# Design review: a minibinder for a two-component response regulator

The target is a two-component system response regulator from Actinomycetes, possibly a single domain of it: MEIGDPARVLLVDASQLITEGLRISLQRTRRFRVVGVAHTSAEALRCLRGLLVDLVITDLCVPGGGPLRTVRDVREHRPTARTAVVSEMDSPEWAKAALEEGASAYLLKTTPLRELLPAFAEVLTGTDTLPDPRLGGLVSPPAELPPHTGLPQLSAREFDVLAEMLKGLDNTSIGRHLFISTDTVKTHVKAILRKLGARDRAQVVAMVLSGRVPH

The starting design is a helical minibinder of 93 residues: SRKMIELAYDDLQAAEVGAKYNVEKGKAVGDKELYEASKKGLKAAREAIKAIKAGDYEKMREKAREYFESMKFEPRILKYSIFQDMKELVLSV

Modelled complex:
């Protein structure tokens, strides 16, 4: 809030520590007012339908919707709102996909807060699309991004599990983050392997991070 | 300063929220290590909150360090800037 009313923010992340930490940090700037917090895709959609929102700060993937679901939901239900993706996934491919789907920024959770907060303010001005400069590969501006190559049609839950696999988590840790049992995770991994035509988990990760379409 | 104390109090409340959620998550997914570590972290966060309210900043820092130690079972979160900034602020009081 340089001058005038603070921007209305919806926070979307499965981690309550992250959403509470962001709420507090945003409030300290006096430029933002957090009007909603969502930990699942369904909760985020309900907030988008029921609240006036200027900025959505969202994880790449939250339970119930698969990667970029919230970005698409903002575009459909609150097209005047700006979206910043804040992810632990250091992936130029996902950054390109997010920007193509209409996100204004793709930033990393490891980016210092002194850099994240100004980036959120910059998203509100609408002047630039911001790939995080800490990404390990080249990310072109949105006008130059190639079309997103589609991933196979995984179920929403399978995509949630895949996103955690790409982060390098074992099945126990994936279950921890997604609030499901390790056995349930194993079932989803098996389905992912089958649908991608992959023999093992390492092949799945390599296929997806390379941006190649399976089969 | 009084402003730093207020900010640290808010950060400790965020820590308590996160720890409480991790206790529930550890129980729900049957992860005994996460459950036990998160119970210790929740207790430490609550004791840090009680200490900062009482003006006992040395005890608040001691209990906050116990909370931060409990987060070793979430190594990805340890890398996040939000968590590191919280840790720095709280321990600077």
């Amino acid at each position: 809030m340089e001058i005038g009313d603070p921007a209305r923010v919806l926070l979307v992340d499965a981690s309550q520590l992250i959403t509470e930490g962001l709420r507090i940090s945003l409030q300290r700037t006096r430029r933002f007012r957090v009007v909603g917090v969502a930990h699942t895709s369904a909760e985020a959609l309900r907030c988008l339908r029921g609240l006036l929102v200027d900025l959505v700060i969202t994880d790449l993937c939250v339970p119930g919707g698969g990667p970029l679901r919230t970005v698409r939901d903002v575009r459909e239900h609150r097209p005047t709102a700006r979206t910043a993706v804040v992810s632990e996934m250091d992936s130029p491919e996902w950054a390109k996909a997010a920007l193509e789907e209409g996100a204004s920024a793709y930033l990393l959770k490891t980016t210092p807060l002194r850099e994240l907060l100004p980036a959120f303010a910059e998203v509100l001005t609408g002047t630039d699309t911001l790939p995080d400069p800490r990404l390990g590969g080249l990310v072109s501006p949105p006008a130059e991004l190639p079309p997103h190559t589609g991933l196979p049609q995984l179920s929403a839950r399978e995509f949630d599990v895949l996103a955690e696999m790409l982060k390098g988590l074992d099945n126990t840790s994936i279950g921890r983050h997604l609030f499901i049992s390790t056995d349930t995770v194993k079932t989803h991994v098996k389905a992912i392997l089958r649908k991608l035509g992959a023999r093992d988990r390492a092949q799945v990760v390599a296929m997806v991070l390379s941006g190649r379409v399976p089969h | 300063s009084r402003k730093m104390i207020e900010l640290a109090y808010d950060d400790l409340q965020a820590a308590e929220v996160g720890a409480k959620y991790n206790v529930e998550k550890g129980k729900a997914v049957g992860d005994k290590e996460l459950y036990e570590a998160s119970k210790k972290g929740l207790k430490a966060a609550r004791e840090a909150i009680k200490a900062i309210k009482a003006g006992d900043y040395e005890k608040m820092r001691e209990k906050a360090r116990e909370y931060f130690e409990s987060m070793k079972f979430e190594p990805r979160i340890l890398k996040y800037s939000i968590f590191q900034d919280m840790k720095e602020l709280v321990l600077s009081v």

The site has three parts. A target helix running through Gln16 to Arg28 meets the binder's first and last helices. Target Glu88 and Lys109 to Leu113 receive binder residues 76 to 85, while a patch around target Arg176, Phe179 and Ile180 meets the turn between the binder's first two helices. All structures and outcomes here are computed predictions, plausible but not checked by experiment.

## Trial 1

Ala14→Glu + Leu34→Arg + Met86→Phe changes binder residues that rest against target Glu20, Arg176 and Leu17, respectively. The variant ranks far worse than the start and cannot be placed reliably on the target. Repulsion is a likely cause, since Glu14 and Arg34 would each face a like charge, but no mutation is tested alone.

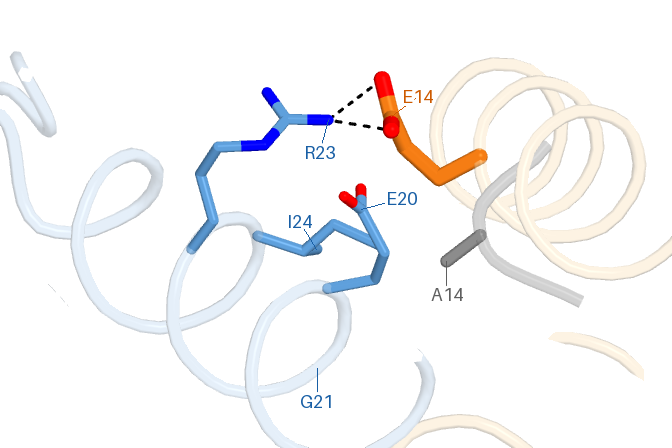
Ala14→Glu, with the old side chain gray, the new one orange, and target Glu20, Gly21, Arg23 and Ile24 blue. The close-ups each come from a single predicted structure, whose polar contacts are dashed; the text goes by what most predictions agree on, which may be fewer bonds.

## Trial 2

The mutations are Tyr80→Ser + Ser81→Gly + Leu89→Asp. Binder Tyr80 lies against target Ile18, Glu88 and Lys109, Ser81 hydrogen-bonds to the target backbone at Lys109 and Thr111, and Leu89 has no lasting contact. The ranking hardly moves, so the starting design stays.

Binder Ser80 only grazes the target, and the polar links to target Arg28 disappear. Gly81 keeps the main-chain hydrogen bond to target Lys109, which may help explain the tolerance.

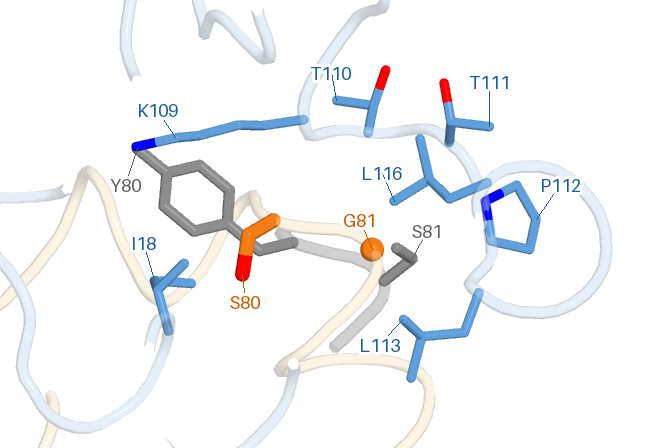
Ser81→Gly and Tyr80→Ser near target Ile18 and Lys109 to Leu113.

## Trial 3

Lys3→Glu reverses a charge in the binder's first helix, at a position with no consistent target contact. It ranks about the same and is not kept. The glutamate also finds no partner, which probably accounts for the result.

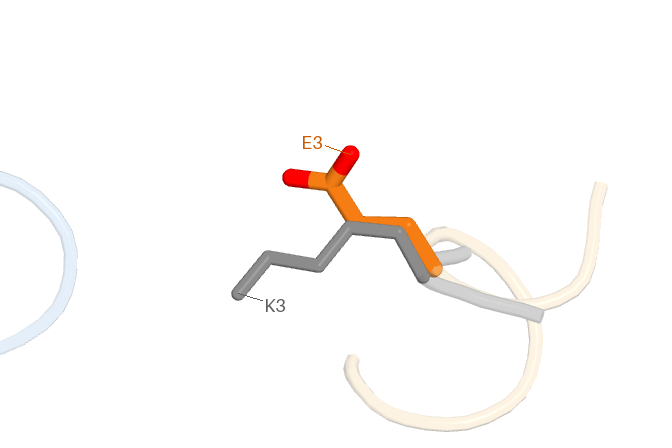
Lys3→Glu, with no target residue near enough to draw.

## Trial 4

Val29→Gln + Glu74→Asn + Ser81→Asn alters a valine lying against target Phe179 and Ile180, a glutamate brushing target His177, and the serine bonded to the target's Lys109 loop. This combination ranks far worse, with no dependable binding pose. Asparagine may be too large for the close backbone approach at binder position 81, although the other mutations could contribute.

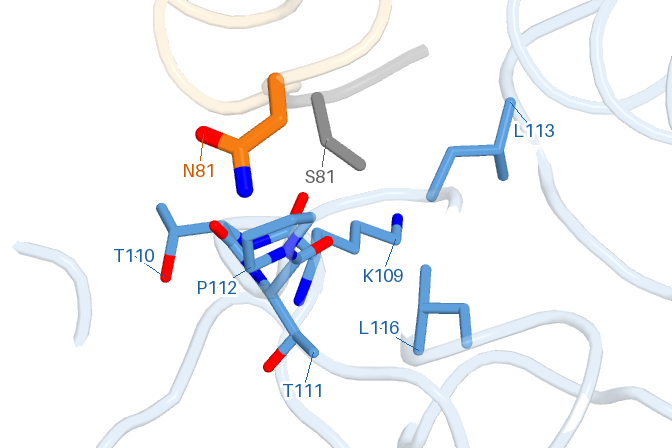
Ser81→Asn laid onto the earlier design's pose, beside target Lys109 to Leu113.

## Trial 5

Asp10→Trp puts a large aromatic group where the binder's first helix meets target Ile24. The design ranks worse, and its placement becomes uncertain. Although isoleucine is a reasonable nonpolar partner, there may be too little room for an indole ring.

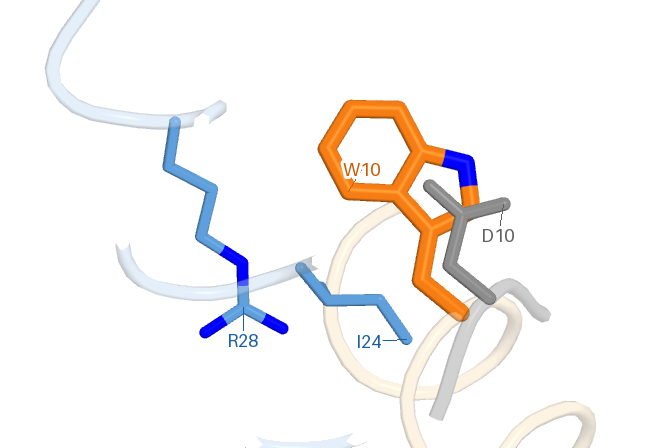
Asp10→Trp beside target Ile24 and Arg28.

## Trial 6

Val29→Ser makes the binder residue touching target Phe179 and Ile180 smaller and polar. The variant ranks level with the start, which is retained. Ser29 has no lasting contact, and binder Met86 leaves target Leu17, so these nonpolar contacts seem dispensable here.

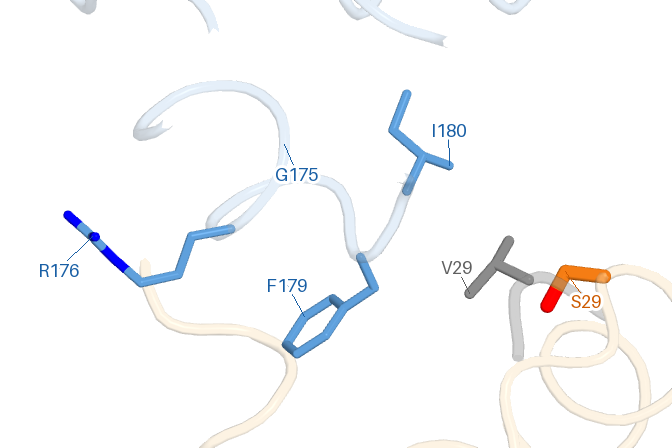
Val29→Ser near target Arg176, Phe179 and Ile180.

## Trial 7

Asp85→Leu removes a charge from the binder's last helix, where it lies against target Leu113. The result ranks worse and yields no trustworthy pose. Pairing two leucines looks chemically reasonable, and the starting contacts do not explain the decline.

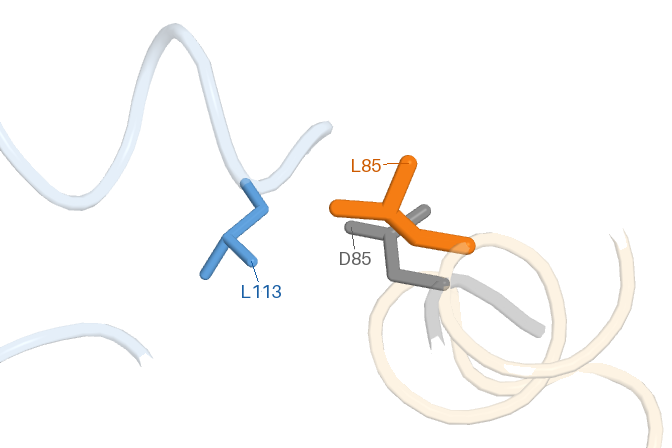
Asp85→Leu beside target Leu113.

## Trial 8

Phe73→Asp changes a residue in the binder's third helix whose backbone hydrogen-bonds to target Arg176. It ranks worse, leaving the binding geometry unresolved. That bond needs no aromatic ring, so the cause may be indirect, perhaps poorer packing or helix stability within the binder.

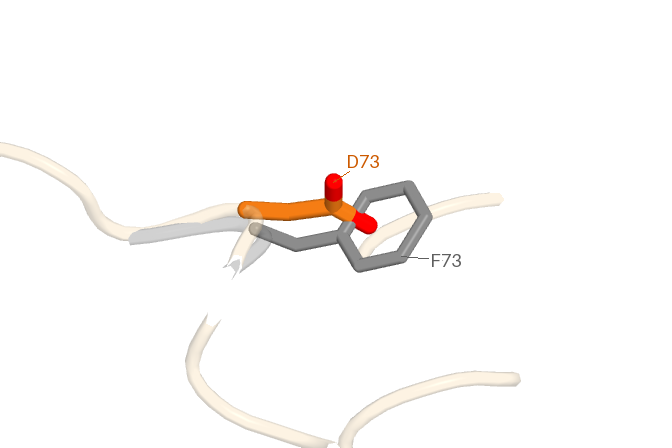
Phe73→Asp, with no target residue within drawing range.

## Trial 9

Ala15→Leu + Glu24→Asp + Tyr80→Ala changes binder residues that graze target Leu17 and Phe179, along with the tyrosine against target Ile18, Glu88 and Lys109. The ranking is essentially unchanged, and none of the mutations is carried forward.

In the binder, Leu15 and Ala80 make only faint contacts, Asp24 has no regular partner, and Ile77 now meets target Leu17. The tyrosine ring appears replaceable here, though gains and losses may cancel.

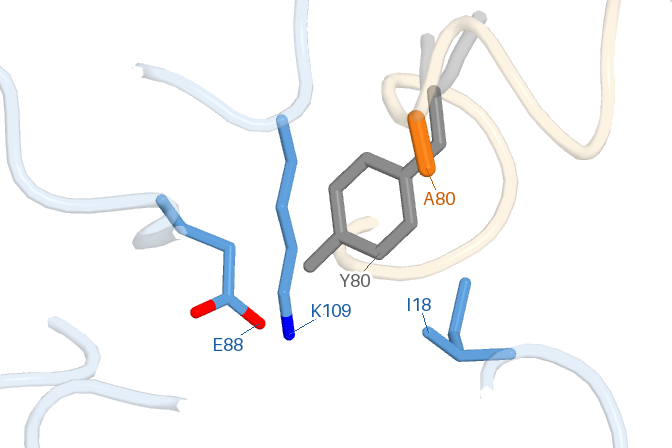
Tyr80→Ala near target Ile18, Glu88 and Lys109.

## Trial 10

Tyr21→Gln replaces a ring in the binder's first helix that leans on target Gln16. The variant ranks far better and becomes the best design so far.

Binder Gln21 keeps that contact and adds hydrogen bonds to the target backbone at Ala14 and Gln16. Backbone groups near the start of a helix often lack partners, and a slim, flexible amide probably satisfies them where tyrosine cannot.

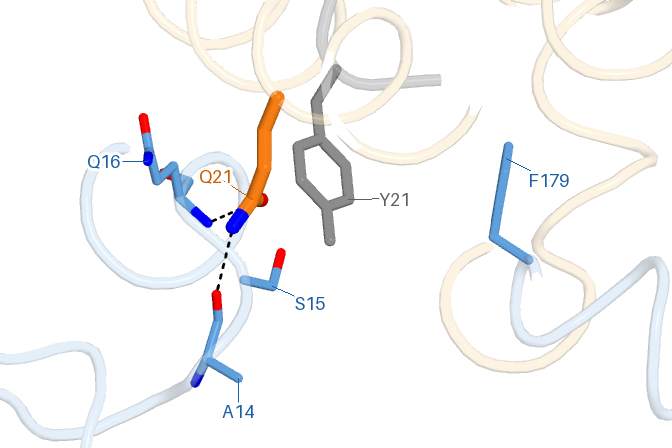
Tyr21→Gln beside target Ala14, Ser15, Gln16 and Phe179.

## Trial 11

Met71→Ile + Phe73→Val + Tyr80→Glu is made on the Gln21 design. There, the methionine skims target Leu17, the phenylalanine skims target Arg176 and His177, and the tyrosine contacts target Ile18 and Lys109 while hydrogen-bonding to Glu88. The set ranks far worse.

Binder Ile71 has no lasting contact, and the Val73 backbone bonds to target Arg176. Glu80 forms a salt bridge with target Lys109 but sits close to target Asp13. Repulsion may outweigh the new bridge, though this trial cannot separate the mutations.

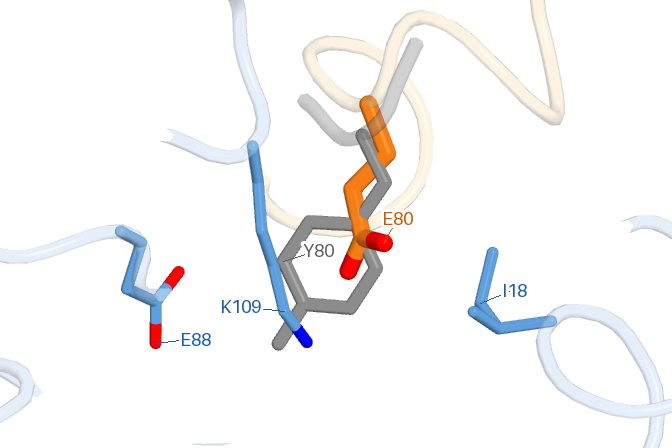
Tyr80→Glu with target Ile18, Glu88 and Lys109.

## Trial 12

Arg76→Met neutralizes a binder residue that forms salt bridges with target Glu88 and Glu164 while lying near target Lys167. It ranks on a par with the best design so far, and arginine stays. Met76 still touches target Glu88, but binder Tyr80 loses its hydrogen bond there. Relief from the nearby positive charge may offset the lost polar contacts.

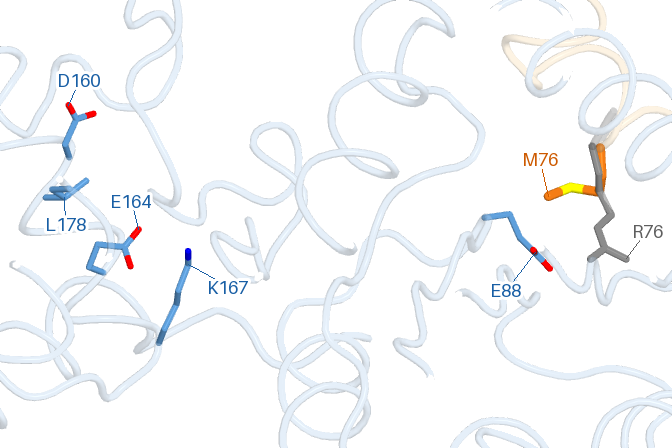
Arg76→Met near target Glu88, Glu164 and Lys167.

## Trial 13

Pro75→Asn changes a residue in the binder's fourth helix that sits against target His177. The ranking holds steady, and the mutation is not adopted. Asparagine makes the same contact, suggesting that the proline ring is not required.

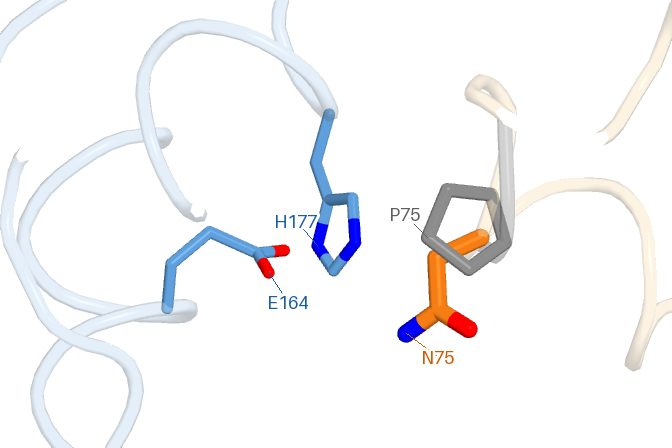
Pro75→Asn beside target Glu164 and His177.

## Trial 14

Tyr80→Glu, now alone, replaces the binder ring that contacts target Ile18, Lys109 and Glu88. The design ranks far worse, and no reliable pose emerges. Glutamate is therefore enough to cause a large drop. Serine and alanine are tolerated here in earlier combinations, so the likelier problem is a negative charge near target Asp13 and Glu88, more than the missing ring.

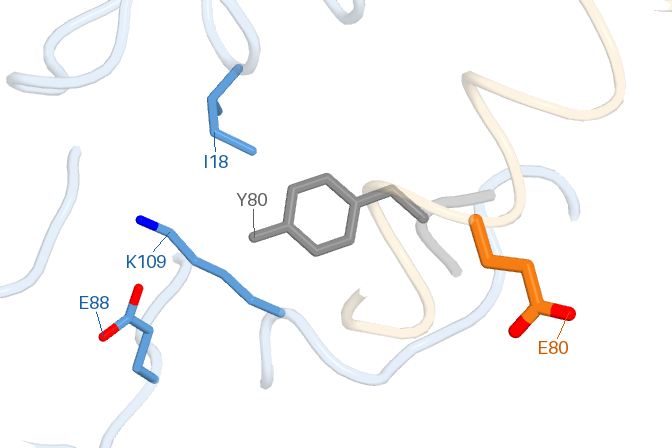
Tyr80→Glu beside target Ile18, Glu88 and Lys109.

## Trial 15

Ser81→Gly removes a binder side chain that touches target Pro112 and hydrogen-bonds to the backbone of target Lys109 and Thr111. This variant ranks better, so Gly81 joins Gln21 in the best design so far.

The main-chain bond to target Lys109 survives. Binder Asp85 gains a hydrogen bond to the backbone of target Leu113, and binder Arg76 reaches target Leu169, while Tyr80 loses its packing against target Glu88. Glycine may let this part of the binder settle more comfortably against the target loop.

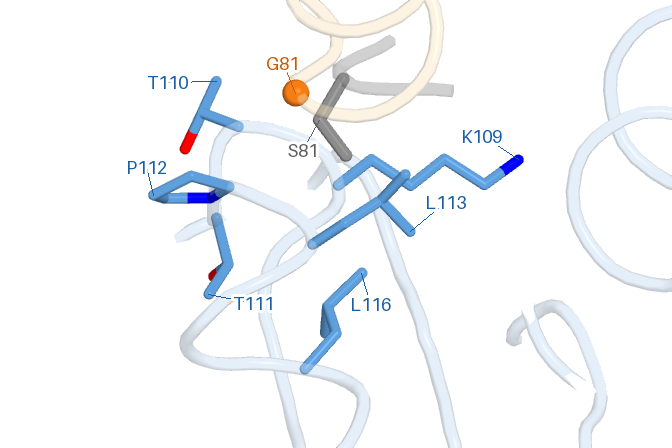
Ser81→Gly beside target Lys109 to Leu113.

## Trial 16

The mutations Lys3→Glu + Asp11→Phe + Ala15→Phe all lie in the binder's first helix. Lys3 has no regular partner, Asp11 forms a salt bridge with target Arg28, and Ala15 just reaches target Leu17. Together they rank better, and all three are carried forward.

Binder Phe11 now lies against target Ile24, Phe15 against target Leu17, and Met86 against target Gly21, while Glu3 brushes target Arg28. Covering this nonpolar helix face plausibly repays the lost salt bridge. Lys3→Glu alone is neutral in the starting design, which points toward the phenylalanines, but neither is isolated.

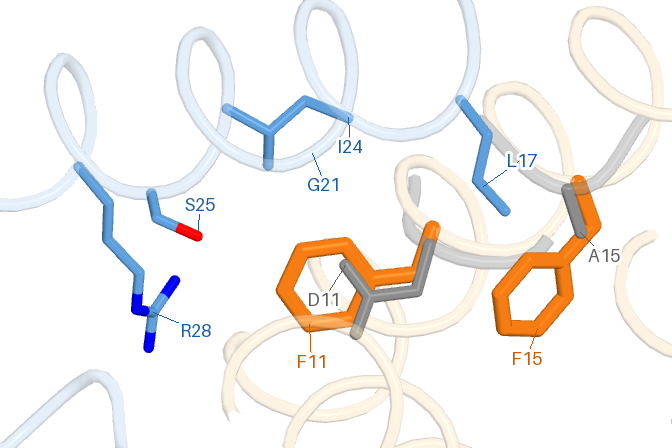
Asp11→Phe and Ala15→Phe along target Leu17, Gly21, Ile24 and Arg28.

## Trial 17

Lys79→Arg keeps the positive charge at a binder position in light contact with target Lys109 and Thr110. The variant ranks about the same, so lysine stays. Arginine makes equally faint contacts and apparently adds nothing.

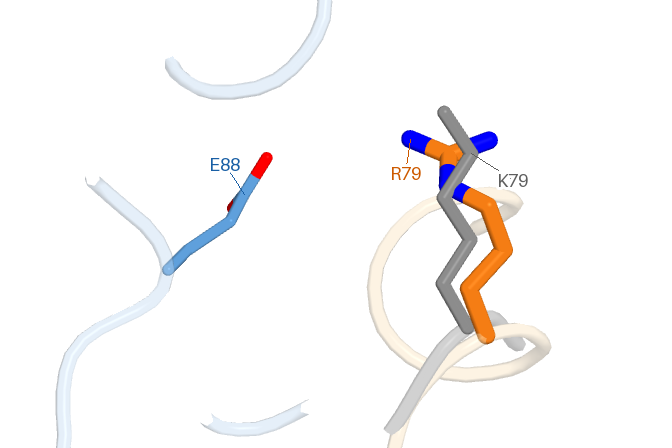
Lys79→Arg near target Glu88, with the old binder laid onto the new pose.

## Trial 18

Glu3→Asp shortens the acidic binder side chain that brushes target Arg28. There is no appreciable change in rank, and glutamate is retained. Aspartate keeps the same marginal contact, as might be expected at the edge of the interface.

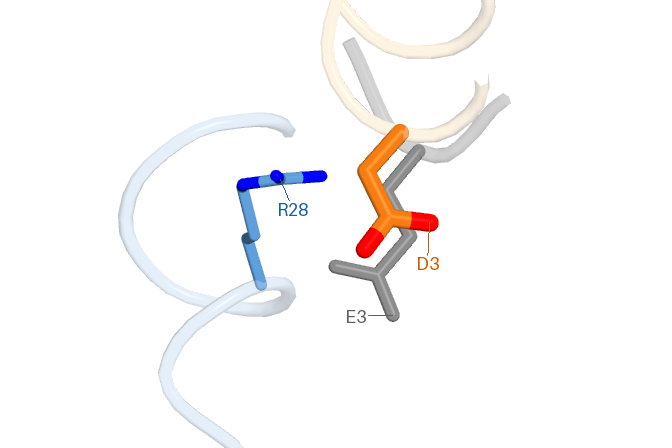
Glu3→Asp near target Arg28.

## The final design

The best design overall comes from trial 16: SREMIELAYDFLQAFEVGAKQNVEKGKAVGDKELYEASKKGLKAAREAIKAIKAGDYEKMREKAREYFESMKFEPRILKYGIFQDMKELVLSV

It carries Lys3→Glu + Asp11→Phe + Ala15→Phe + Tyr21→Gln + Ser81→Gly. It ranks far better than the start, and its interface is predicted with confidence.

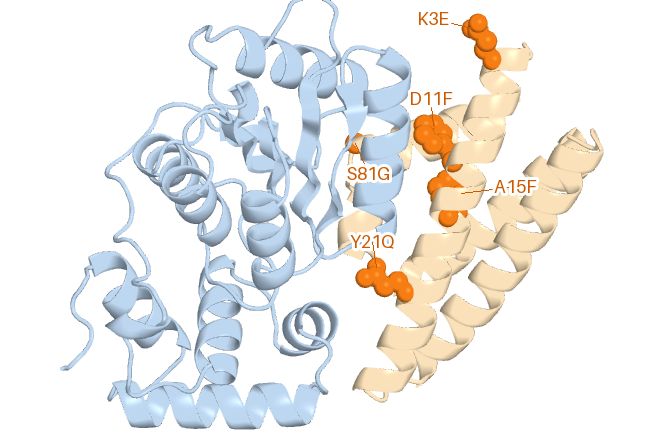
The final complex, with the target pale blue, the binder pale orange, and side chains that differ from the start as orange spheres.

## What this target wants from a binder

The predictions most clearly favor glutamine at binder position 21, where it can hydrogen-bond to the target backbone at Ala14 and Gln16. They also favor glycine at binder position 81, with its main chain bonded to target Lys109. Nonpolar cover over target Leu17, Gly21 and Ile24 appears helpful, supplied by binder Phe11 and Phe15, which are tested only together, alongside Ile82, Phe83 and Met86.

Binder Asp10, Phe73 and Asp85 are each preferred to the single substitution made there. Binder positions 3, 29, 75, 76 and 79 accept the individual changes tried and offer more freedom.

The clearest thing to avoid is glutamate at binder position 80, near target Asp13 and Glu88. The predictions also disfavor tryptophan at binder position 10, aspartate at 73 and leucine at 85. Combined mutations give weaker grounds for avoiding a larger side chain at binder position 81, or like charges facing target Glu20 and Arg176.